# Design review: a nanobody against a bacterial putative endonuclease

Target, a putative endonuclease from bacteria: MKTSYVYILTNKYRTTFYIGITSELTKRIAEHQLGKGSLFTAKYNLKYLIYYEEFLDIQQAIKREKQLKSWKKDWKIDLVKKKNPELKTIELI

Starting nanobody (VHH), numbered sequentially like the target: QVQLVESGGRLVQTGGSLRLSCAASGDTFKDLEMGWFRQAPGKEREFVAAIDIGSNETYYADSVAGRFTISRDNAKNTVALQMNSLKPEDTAIYYCAAERENIRGGSKHYWGQGTQVTVSS

Predicted structure:
């Protein structure tokens, strides 16, 4: 079974948001937290997971990632707040 | 898949301005995060500025904030770095970099060949 995830990272102050996509959510988030996730996210301390969506269809995940990347910041915040009103960090096991 | 070509590096005086350009060819431009790193002789390569092409969000190293501006031109598939109030410590080879997330894990990274910027006292 191939599960794909679209996820949102933020910084300490919740002022900047990064949209990512992965088939290995726990591993990918751990990489970001260790500063090994990407060239740019490490430099911005974008390491706090606040939202994700699960997909069984990889093409739907890709479509969703592109959609979220095109959104205004406020729209991303509104989406997250529906399930995570205080923008709290989600801890994965 | 993605090829990056920098241009615009040259010798300038302290206090001067310079504009670097990076042309991206290959894969979909809007899916990239792009930016600039620099490396002075005997030093580690350091982050300068980045832009998420899709969202137009921009980011700067503290050492250049307020002096440098990164921007995109989606029609030309280019990213530019406007460098103002240049100082001798800005002397370095400037590298254009691009990154896209790999759904199967990690990220794919692309680097240009670099363009020399020299700021004379």
């Amino acid at each position: 079974m191939k599960t794909s995830y679209v996820y949102i990272l933020t910084n300490k102050y919740r002022t900047t948001f990064y949209i990512g996509i992965t088939s290995e959510l726990t591993k990918r988030i751990a990489e970001h937290q260790l500063g090994k996730g990407s060239l740019f996210t490490a430099k911005y301390n974008l390491k706090y997971l606040i939202y994700y969506e699960e997909f069984l269809d990889i093409q739907q995940a890709i479509k969703r990632e592109k959609q979220l990347k095109s959104w205004k910041k406020d729209w991303k915040i509104d989406l997250v707040k529906k399930k995570n009103p205080e923008l709290k960090t989600i801890e994965l096991i | 898949q993605v090829q990056l070509v920098e241009s615009g590096g040259r010798l300038v005086q302290t206090g001067g301005s310079l504009r670097l350009s990076c042309a991206a060819s290959g894969d979909t431009f809007k899916d990239l995060e792009m930016g600039w790193f620099r490396q002075a002789p005997g030093k580690e390569r350091e982050f300068v500025a980045a832009i998420d092409i899709g969202s137009n969000e921009t980011y700067y190293a503290d050492s250049v904030a307020g002096r440098f501006t990164i921007s995109r031109d989606n029609a030309k598939n280019t990213v530019a770095l406007q460098m103002n109030s240049l100082k001798p410590e800005d002397t370095a080879i400037y590298y254009c970099a691009a990154e896209r997330e790999n759904i199967r894990g990690g990220s794919k990274h692309y680097w240009g060949q670099g363009t020399q910027v020299t700021v004379s006292s």

All structures and effects on binding described here were computed, and none was measured.

Step 1. The first swap was Ser107→Trp in the binder's CDR3, where the serine hydrogen-bonded to the backbone of target Gly37. Predicted affinity was higher, and this design became the reference, the best so far and the base for further swaps. The tryptophan lay against target Arg28, His32, Gly37 and Ser38, while binder Asn102 gained a backbone hydrogen bond to Arg28. The broad ring probably helped by covering surface that serine could not reach.

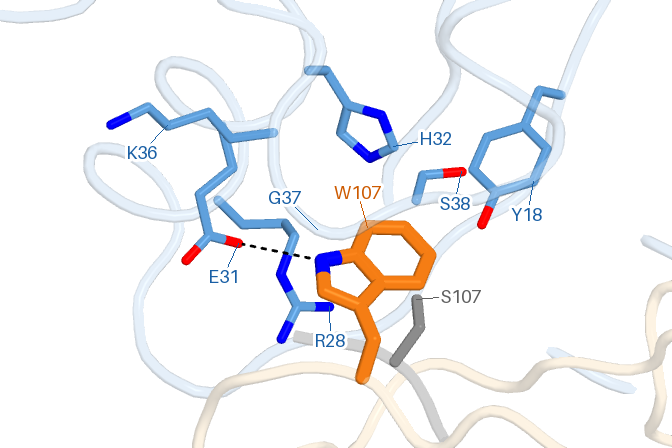
Ser107→Trp near target Arg28, His32, Gly37 and Ser38, with the old side chain gray, the new one orange and target residues blue. In every panel, a dashed line is a polar contact in that particular model; the text counts only contacts that most of the models share.

Step 2. Tyr59→Trp + Ala98→Pro + Gly105→Ser changed CDR2 and CDR3. Tyr59 rested on target Thr16 and Tyr44, while Ala98 only grazed target Leu39 and Phe40, and Gly105 target Arg28. Predicted affinity was far lower, and the complex could not be modelled reliably. Proline and the loss of glycine may have restricted CDR3, but the three effects could not be separated.

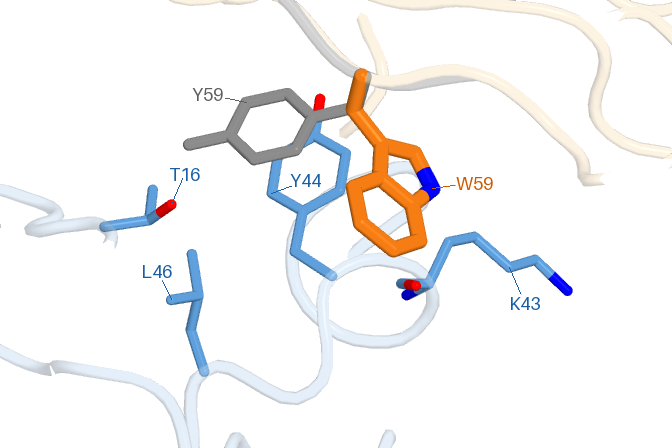
Tyr59→Trp near target Thr16 and Tyr44, with the variant overlaid on the reference pose.

Step 3. Trp107→Leu put a smaller, branched side chain where the ring met target Arg28, His32, Gly37 and Ser38. The variant had lower predicted affinity and no dependable binding geometry. Hydrophobicity alone seemed insufficient here, perhaps because leucine fitted this polar patch less closely than a flat ring.

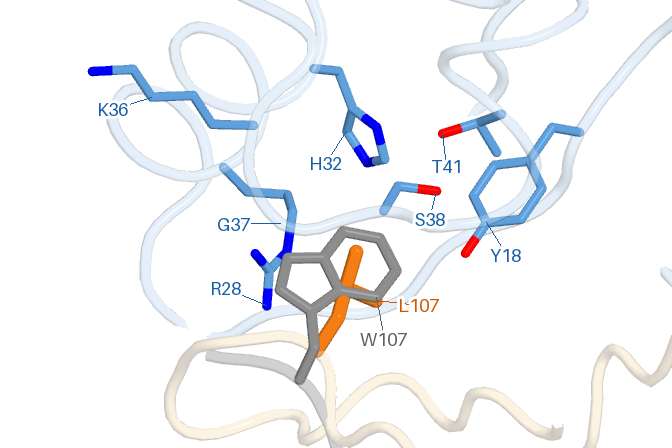
Trp107→Leu beside target Arg28, His32, Gly37 and Ser38.

Step 4. Tyr59→Trp + Ala97→Ile + Trp107→Ser altered the binder's contacts with target Thr16 and Tyr44 (Tyr59) and the Arg28 patch (Trp107). Ala97 lay at the fringe of target Leu39 and Phe40. Predicted affinity came out lower, with the binder's placement uncertain. Undoing step 1 plausibly contributed, though the other swaps may also have mattered.

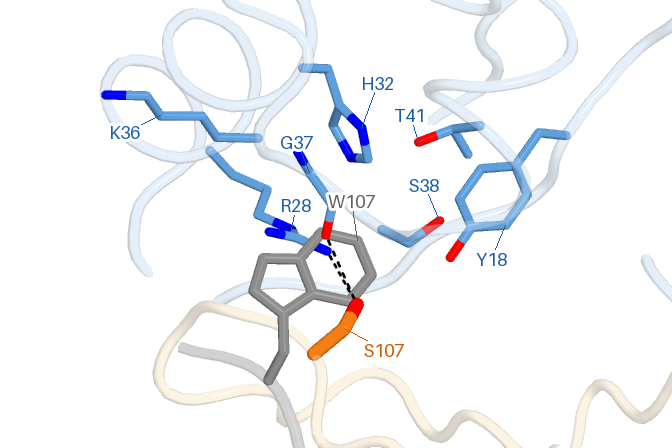
Trp107→Ser beside target Arg28, His32, Gly37 and Ser38.

Step 5. Next came Glu57→Tyr + Glu99→Ile + His109→Ser. Glu57 scarcely reached target Thr16 and Lys73. Glu99 hydrogen-bonded to target Ser38 and the backbone of Leu39 and Phe40, while His109 bonded to the target's Gly37 backbone and leaned on Leu39. Predicted affinity was much lower, and no trustworthy pose emerged. Isoleucine cannot accept hydrogen bonds as a carboxylate does, making position 99 a likely, though unproven, cause.

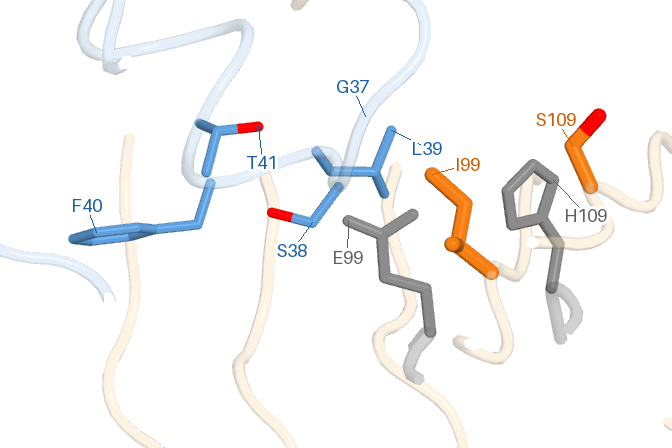
Glu99→Ile + His109→Ser along target Gly37, Ser38, Leu39 and Phe40.

Step 6. Glu101→Gln removed a CDR3 charge while preserving the side chain's shape. The glutamate formed a salt bridge with target Arg28 and hydrogen bonds to Tyr7, Tyr18 and the Ile21 backbone. Predicted affinity was lower. Glutamine still hydrogen-bonded to both tyrosines and to Arg28, but the salt bridge and backbone bond disappeared. This suggested that the pocket preferred a carboxylate to a neutral amide.

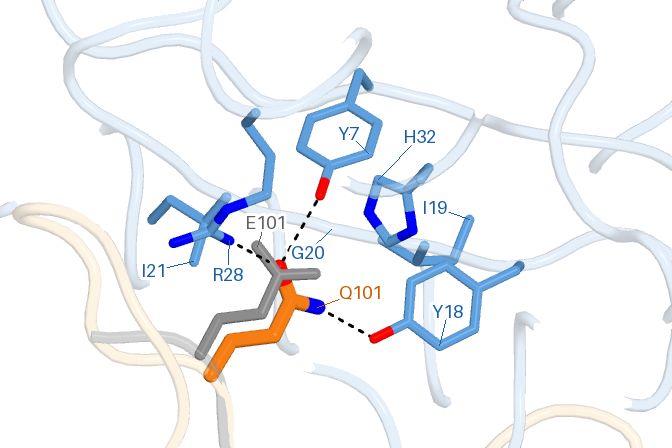
Glu101→Gln among target Tyr7, Tyr18, Ile21 and Arg28.

Step 7. In Ser55→Asp + Tyr59→Ile + Glu99→Phe, Ser55 had been only loosely near target Lys69 and Lys76, Tyr59 on target Thr16 and Tyr44, and Glu99 bonded to the target's Ser38–Phe40 stretch. The result was far lower predicted affinity, without a credible pose. As in step 5, a nonpolar residue at 99 may have left target backbone groups unpartnered, although losing the Tyr59 ring was another candidate.

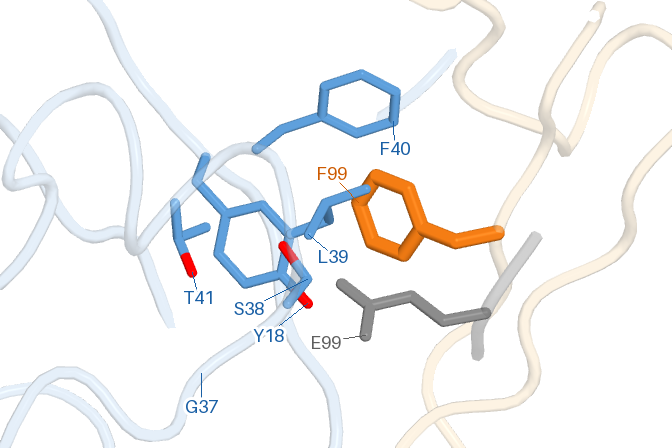
Glu99→Phe next to target Ser38, Leu39 and Phe40.

Step 8. Ile103→Val + Trp107→Pro + His109→Asn all fell in CDR3. Ile103 nestled against target Ile21, Thr22 and Ile58, its backbone bonded to Ser23. Trp107 covered the target's Arg28 patch, and His109 touched target Gly37 and Leu39. Predicted affinity was lower. The modelled complex was too uncertain to show why, though all three side chains had shrunk.

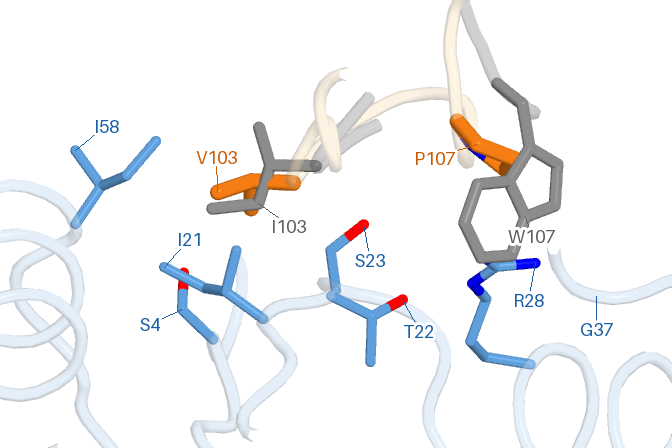
Ile103→Val + Trp107→Pro near target Ile21, Ser23, Arg28 and Ile58.

Step 9. Tyr59→Arg + Glu101→Leu + Gly106→Phe replaced the ring on target Thr16 and Tyr44, the acid paired with target Arg28, and a glycine whose backbone also bonded to that arginine. Predicted affinity dropped sharply, and the binder found no convincing position. Leucine could supply none of the glutamate's polar bonds, which probably accounted for part of the loss.

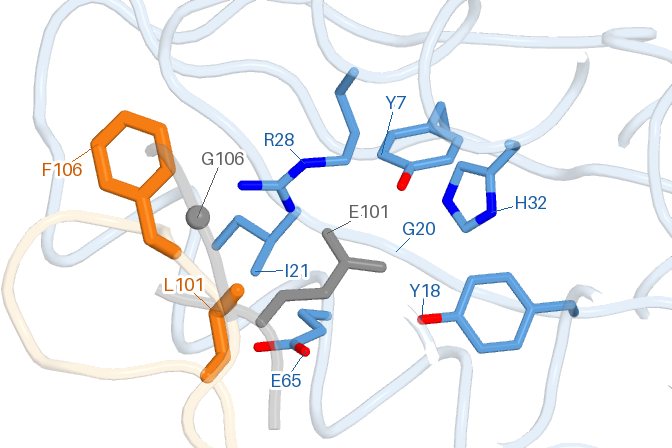
Glu101→Leu + Gly106→Phe near target Tyr7, Tyr18 and Arg28, with the variant overlaid on the reference pose.

Step 10. Tyr59→Phe + Ala98→Arg took the hydroxyl off the ring contacting target Thr16 and Tyr44, and enlarged a residue just short of target Leu39 and Phe40. Predicted affinity was far lower, with no reliable structure to inspect. Arginine may have been too bulky at the base of CDR3, but a role for the hydroxyl could not be excluded.

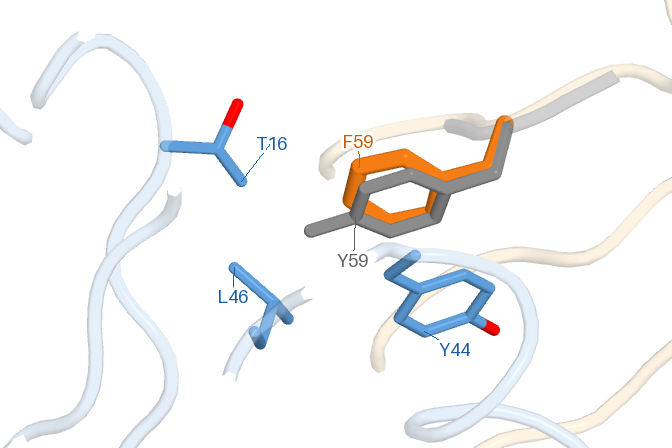
Tyr59→Phe near target Thr16 and Tyr44, with the variant overlaid on the reference pose.

Step 11. Ser55→Asn lengthened a CDR2 residue that hardly met target Lys69 and Lys76. With higher predicted affinity, this became the reference. The asparagine touched target Thr16 and hydrogen-bonded to the Phe17 backbone, and binder Glu99 gained a bond to the target's Thr41 backbone. The longer amide apparently reached partners that serine missed.

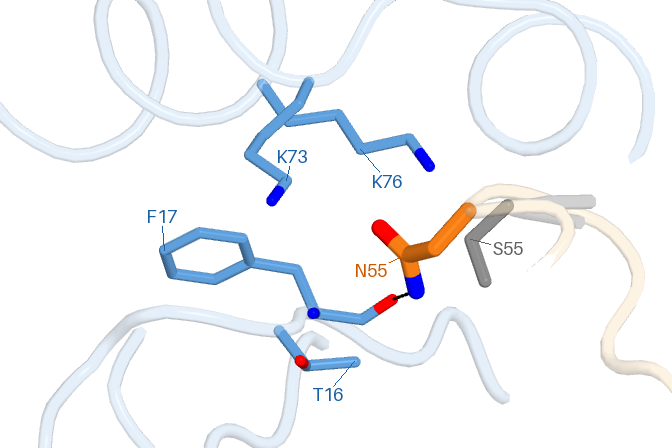
Ser55→Asn near target Thr16 and Phe17, with the earlier binder overlaid on the new pose.

Step 12. Gly35→Val + Asp52→Phe + Glu101→Thr involved all three CDRs. Gly35 skirted target Phe40, Asp52 lay against target Tyr44, and Glu101 occupied the pocket at target Tyr7, Tyr18 and Arg28. The combination gave much lower predicted affinity. The binder shifted, Val35 made no lasting contact, and Phe52 met target Phe40. Thr101 kept only a hydrogen bond to target Arg28, so losing the acid's network was a likely contributor.

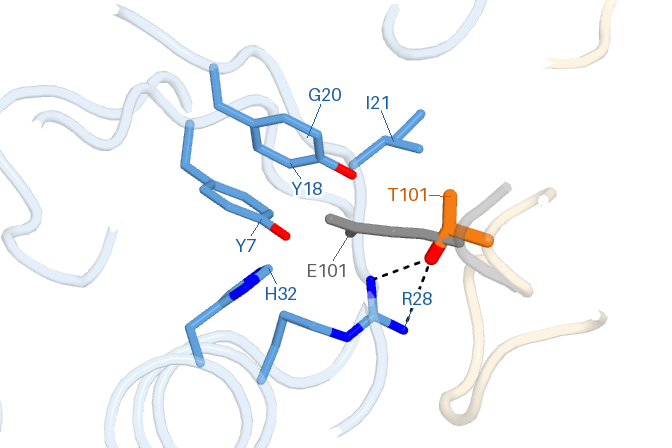
Glu101→Thr among target Tyr7, Tyr18, Ile21 and Arg28.

Step 13. Before Thr28→Ile + Ala50→Val + Asn55→Ser, Thr28 in CDR1 brushed target Lys66, Ala50 in CDR2 sat on target Phe40, and Asn55 engaged target Thr16 and Phe17. Predicted affinity was far lower. Ile28 found no steady partner and Ser55 gave up the asparagine's contacts. Val50 reached target Tyr44, but binder Glu33 and Asp52 lost their packing on it, so crowding may have added to the cost of reversing step 11.

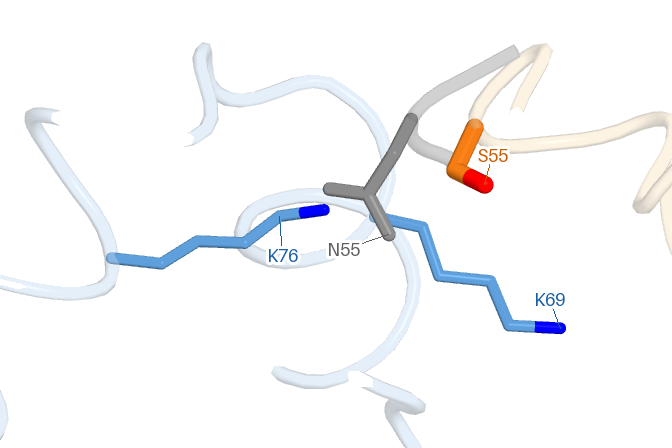
Asn55→Ser near target Lys69 and Lys76, with the earlier binder overlaid on the new pose.

Step 14. Asp52→Met + Ile103→Val exchanged the acid against target Tyr44 and trimmed the residue on target Ile21, Thr22 and Ile58. Predicted affinity was higher, and both swaps entered the reference. Met52 spread across target Thr16, Tyr18, Tyr44 and Leu46, while Val103 retained the isoleucine's contacts. Binder Asn55 lost its hold on target Thr16 and Phe17. A flexible nonpolar chain plausibly suited this largely hydrophobic surface, though neither swap was tested alone.

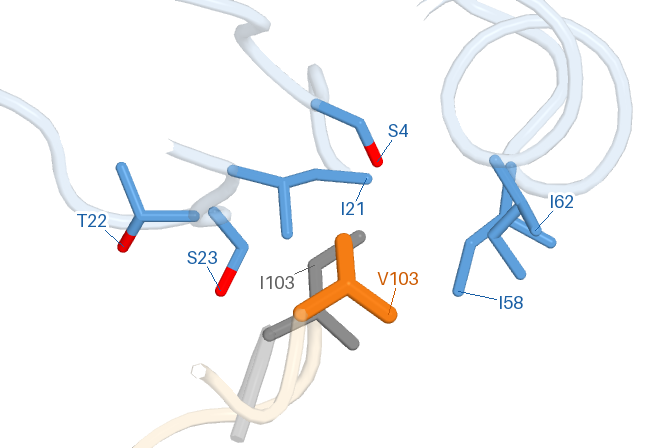
Ile103→Val against target Ile21, Thr22, Ser23 and Ile58.

Step 15. Glu101→Ser + Arg104→His shortened both the partner of target Arg28 and a CDR3 residue resting on target Ile58. This pair had lower predicted affinity. Ser101 held only the bond to the target's Ile21 backbone, His104 largely withdrew from Ile58, and binder Arg100 lost its salt bridge to target Glu65. Any of these losses could have contributed.

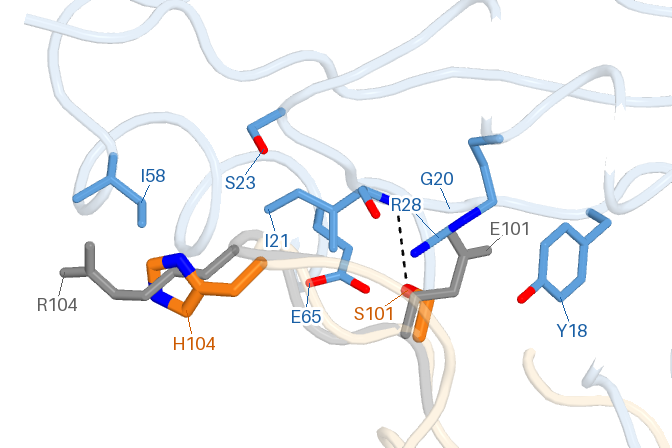
Glu101→Ser + Arg104→His near target Ile21, Arg28 and Ile58.

Step 16. Val103→Ile + Trp107→Pro restored the larger residue at target Ile21, Thr22 and Ile58 and removed the tryptophan from target Arg28, His32, Gly37 and Ser38. Predicted affinity was again lower. Ile103 kept its backbone bonds to target Ser23 but left Thr22, and Pro107 touched only target Arg28. In this setting, proline seemed to cover too little of the patch, though its effect was not isolated.

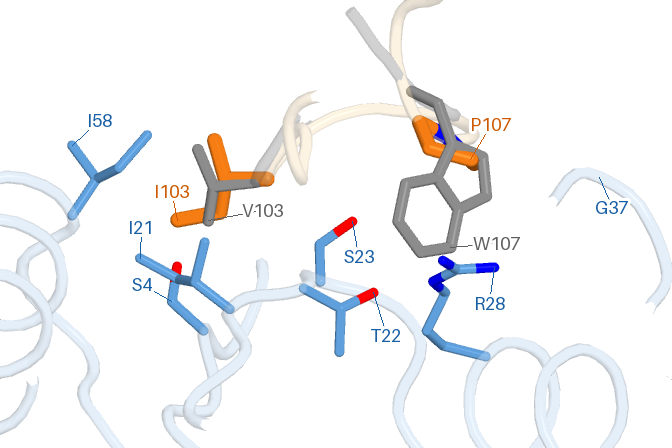
Val103→Ile + Trp107→Pro near target Ile21, Arg28, Gly37 and Ile58.

Step 17. Glu101→Ser, this time alone, replaced the acid bonded to target Tyr7, Tyr18, Ile21 and Arg28. Predicted affinity was lower. Serine kept the Ile21 backbone bond but lost the tyrosine bonds and the salt bridge, presumably being too short and uncharged. This swap was therefore enough to produce a loss like that of step 15.

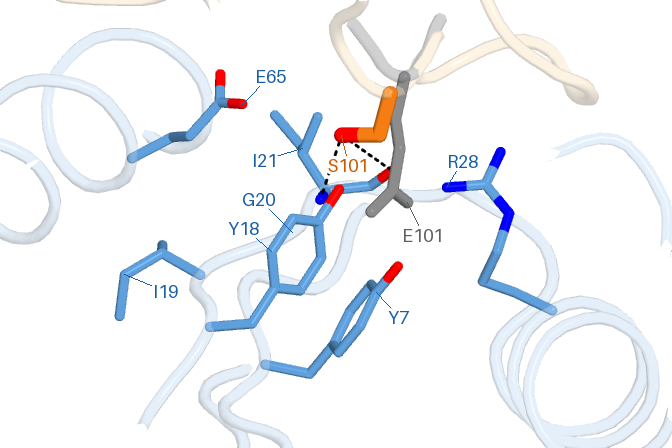
Glu101→Ser among target Tyr7, Tyr18, Ile21 and Arg28.

Step 18. Gly35→Leu + Glu101→Asp + Arg104→Tyr added bulk near target Phe40, shortened the acid paired with target Arg28, and changed the residue on target Ile58. Predicted affinity rose, making this the reference. In a shifted pose, Leu35 met target Leu39, Tyr104 lay on Ile58, and binder Glu33 formed a salt bridge with target Lys69. Asp101 kept the Arg28 salt bridge and Ile21 bond, but lost the tyrosine bonds and approached the target's like-charged Glu65. Retaining the charge while adding hydrophobic packing may have outweighed those costs.

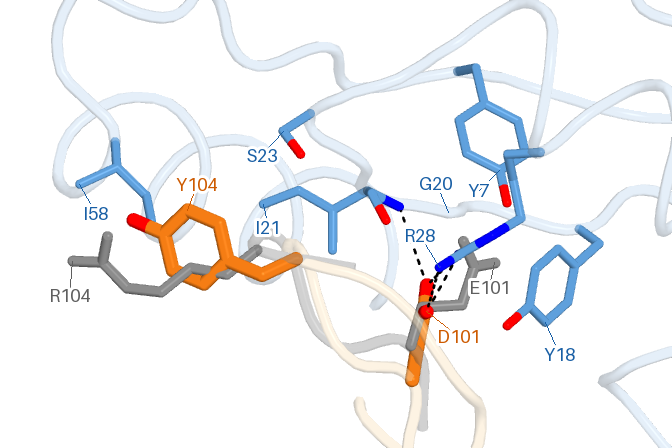
Glu101→Asp + Arg104→Tyr near target Ile21, Arg28 and Ile58.

Step 19. Ile53→Ser + Trp107→Pro + His109→Asn made three side chains smaller. Ile53 in CDR2 pressed on target Lys69, Trp107 now lay on target Tyr18, Gly37 and Ser38, and His109 contacted target Gly37 and Leu39. Predicted affinity was higher, and all three swaps were kept. Ser53 nearly left Lys69, Pro107 fitted against target Arg28, Gly37 and Ser38, and Asn109 stayed on Leu39. Binder Asp31 gained a salt bridge to target Lys66, and Asp101 a hydrogen bond to target Tyr7. The shifted pose may have accommodated proline better than in steps 8 and 16, but no single swap could be credited.

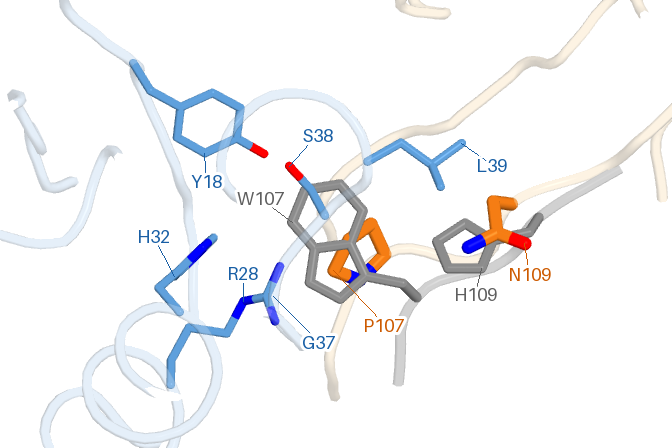
Trp107→Pro + His109→Asn beside target Arg28, Gly37, Ser38 and Leu39.

The step 19 design was the best overall, with a confidently modelled interface and far higher predicted affinity than the start: QVQLVESGGRLVQTGGSLRLSCAASGDTFKDLEMLWFRQAPGKEREFVAAIMSGNNETYYADSVAGRFTISRDNAKNTVALQMNSLKPEDTAIYYCAAERDNVYGGPKNYWGQGTQVTVSS

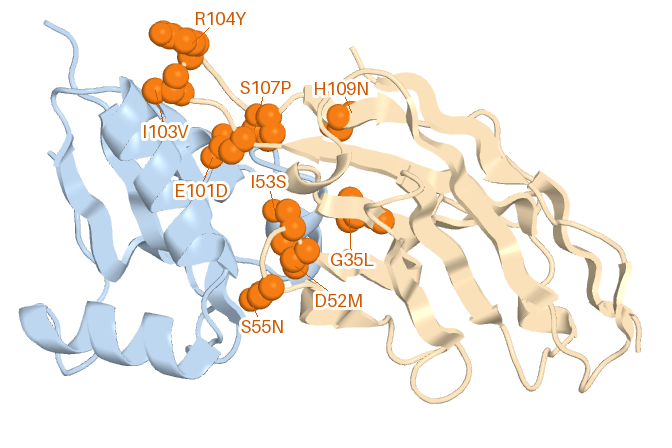
The whole final complex, with the target pale blue, the binder pale orange and side chains that differ from the start as orange spheres.

The predictions favored two acidic anchors in CDR3. Binder position 101 was the better established: glutamate or aspartate paired with target Arg28 and bonded to the Ile21 backbone, and every neutral replacement came with lower predicted affinity. Binder Glu99 held the target's Leu39 and Phe40 backbone, though it was only ever replaced alongside other residues. Nearby, the preferred designs had a branched nonpolar residue at 103 on target Ile21 and Ile58, backbone-bonded to Ser23, with Tyr104 also on Ile58. Position 107 depended on context, with tryptophan preferred to serine or leucine early and proline gaining only in the final combination.

The target's Leu39, Phe40 and Tyr44 favored nonpolar and aromatic cover, supplied by binder Leu35, Ala50, Met52 and Tyr59 and by framework Phe37, Phe47 and Trp111. At the rim, binder Asp31 and Glu33 paired with target Lys66 and Lys69, and the Asn55 amide bonded to target backbone, finally at Trp71. The predictions argued most clearly against removing the charge at 101. They also discouraged nonpolar residues at 99, replacing Tyr59 and enlarging Ala97 or Ala98, although that evidence came only from combined swaps.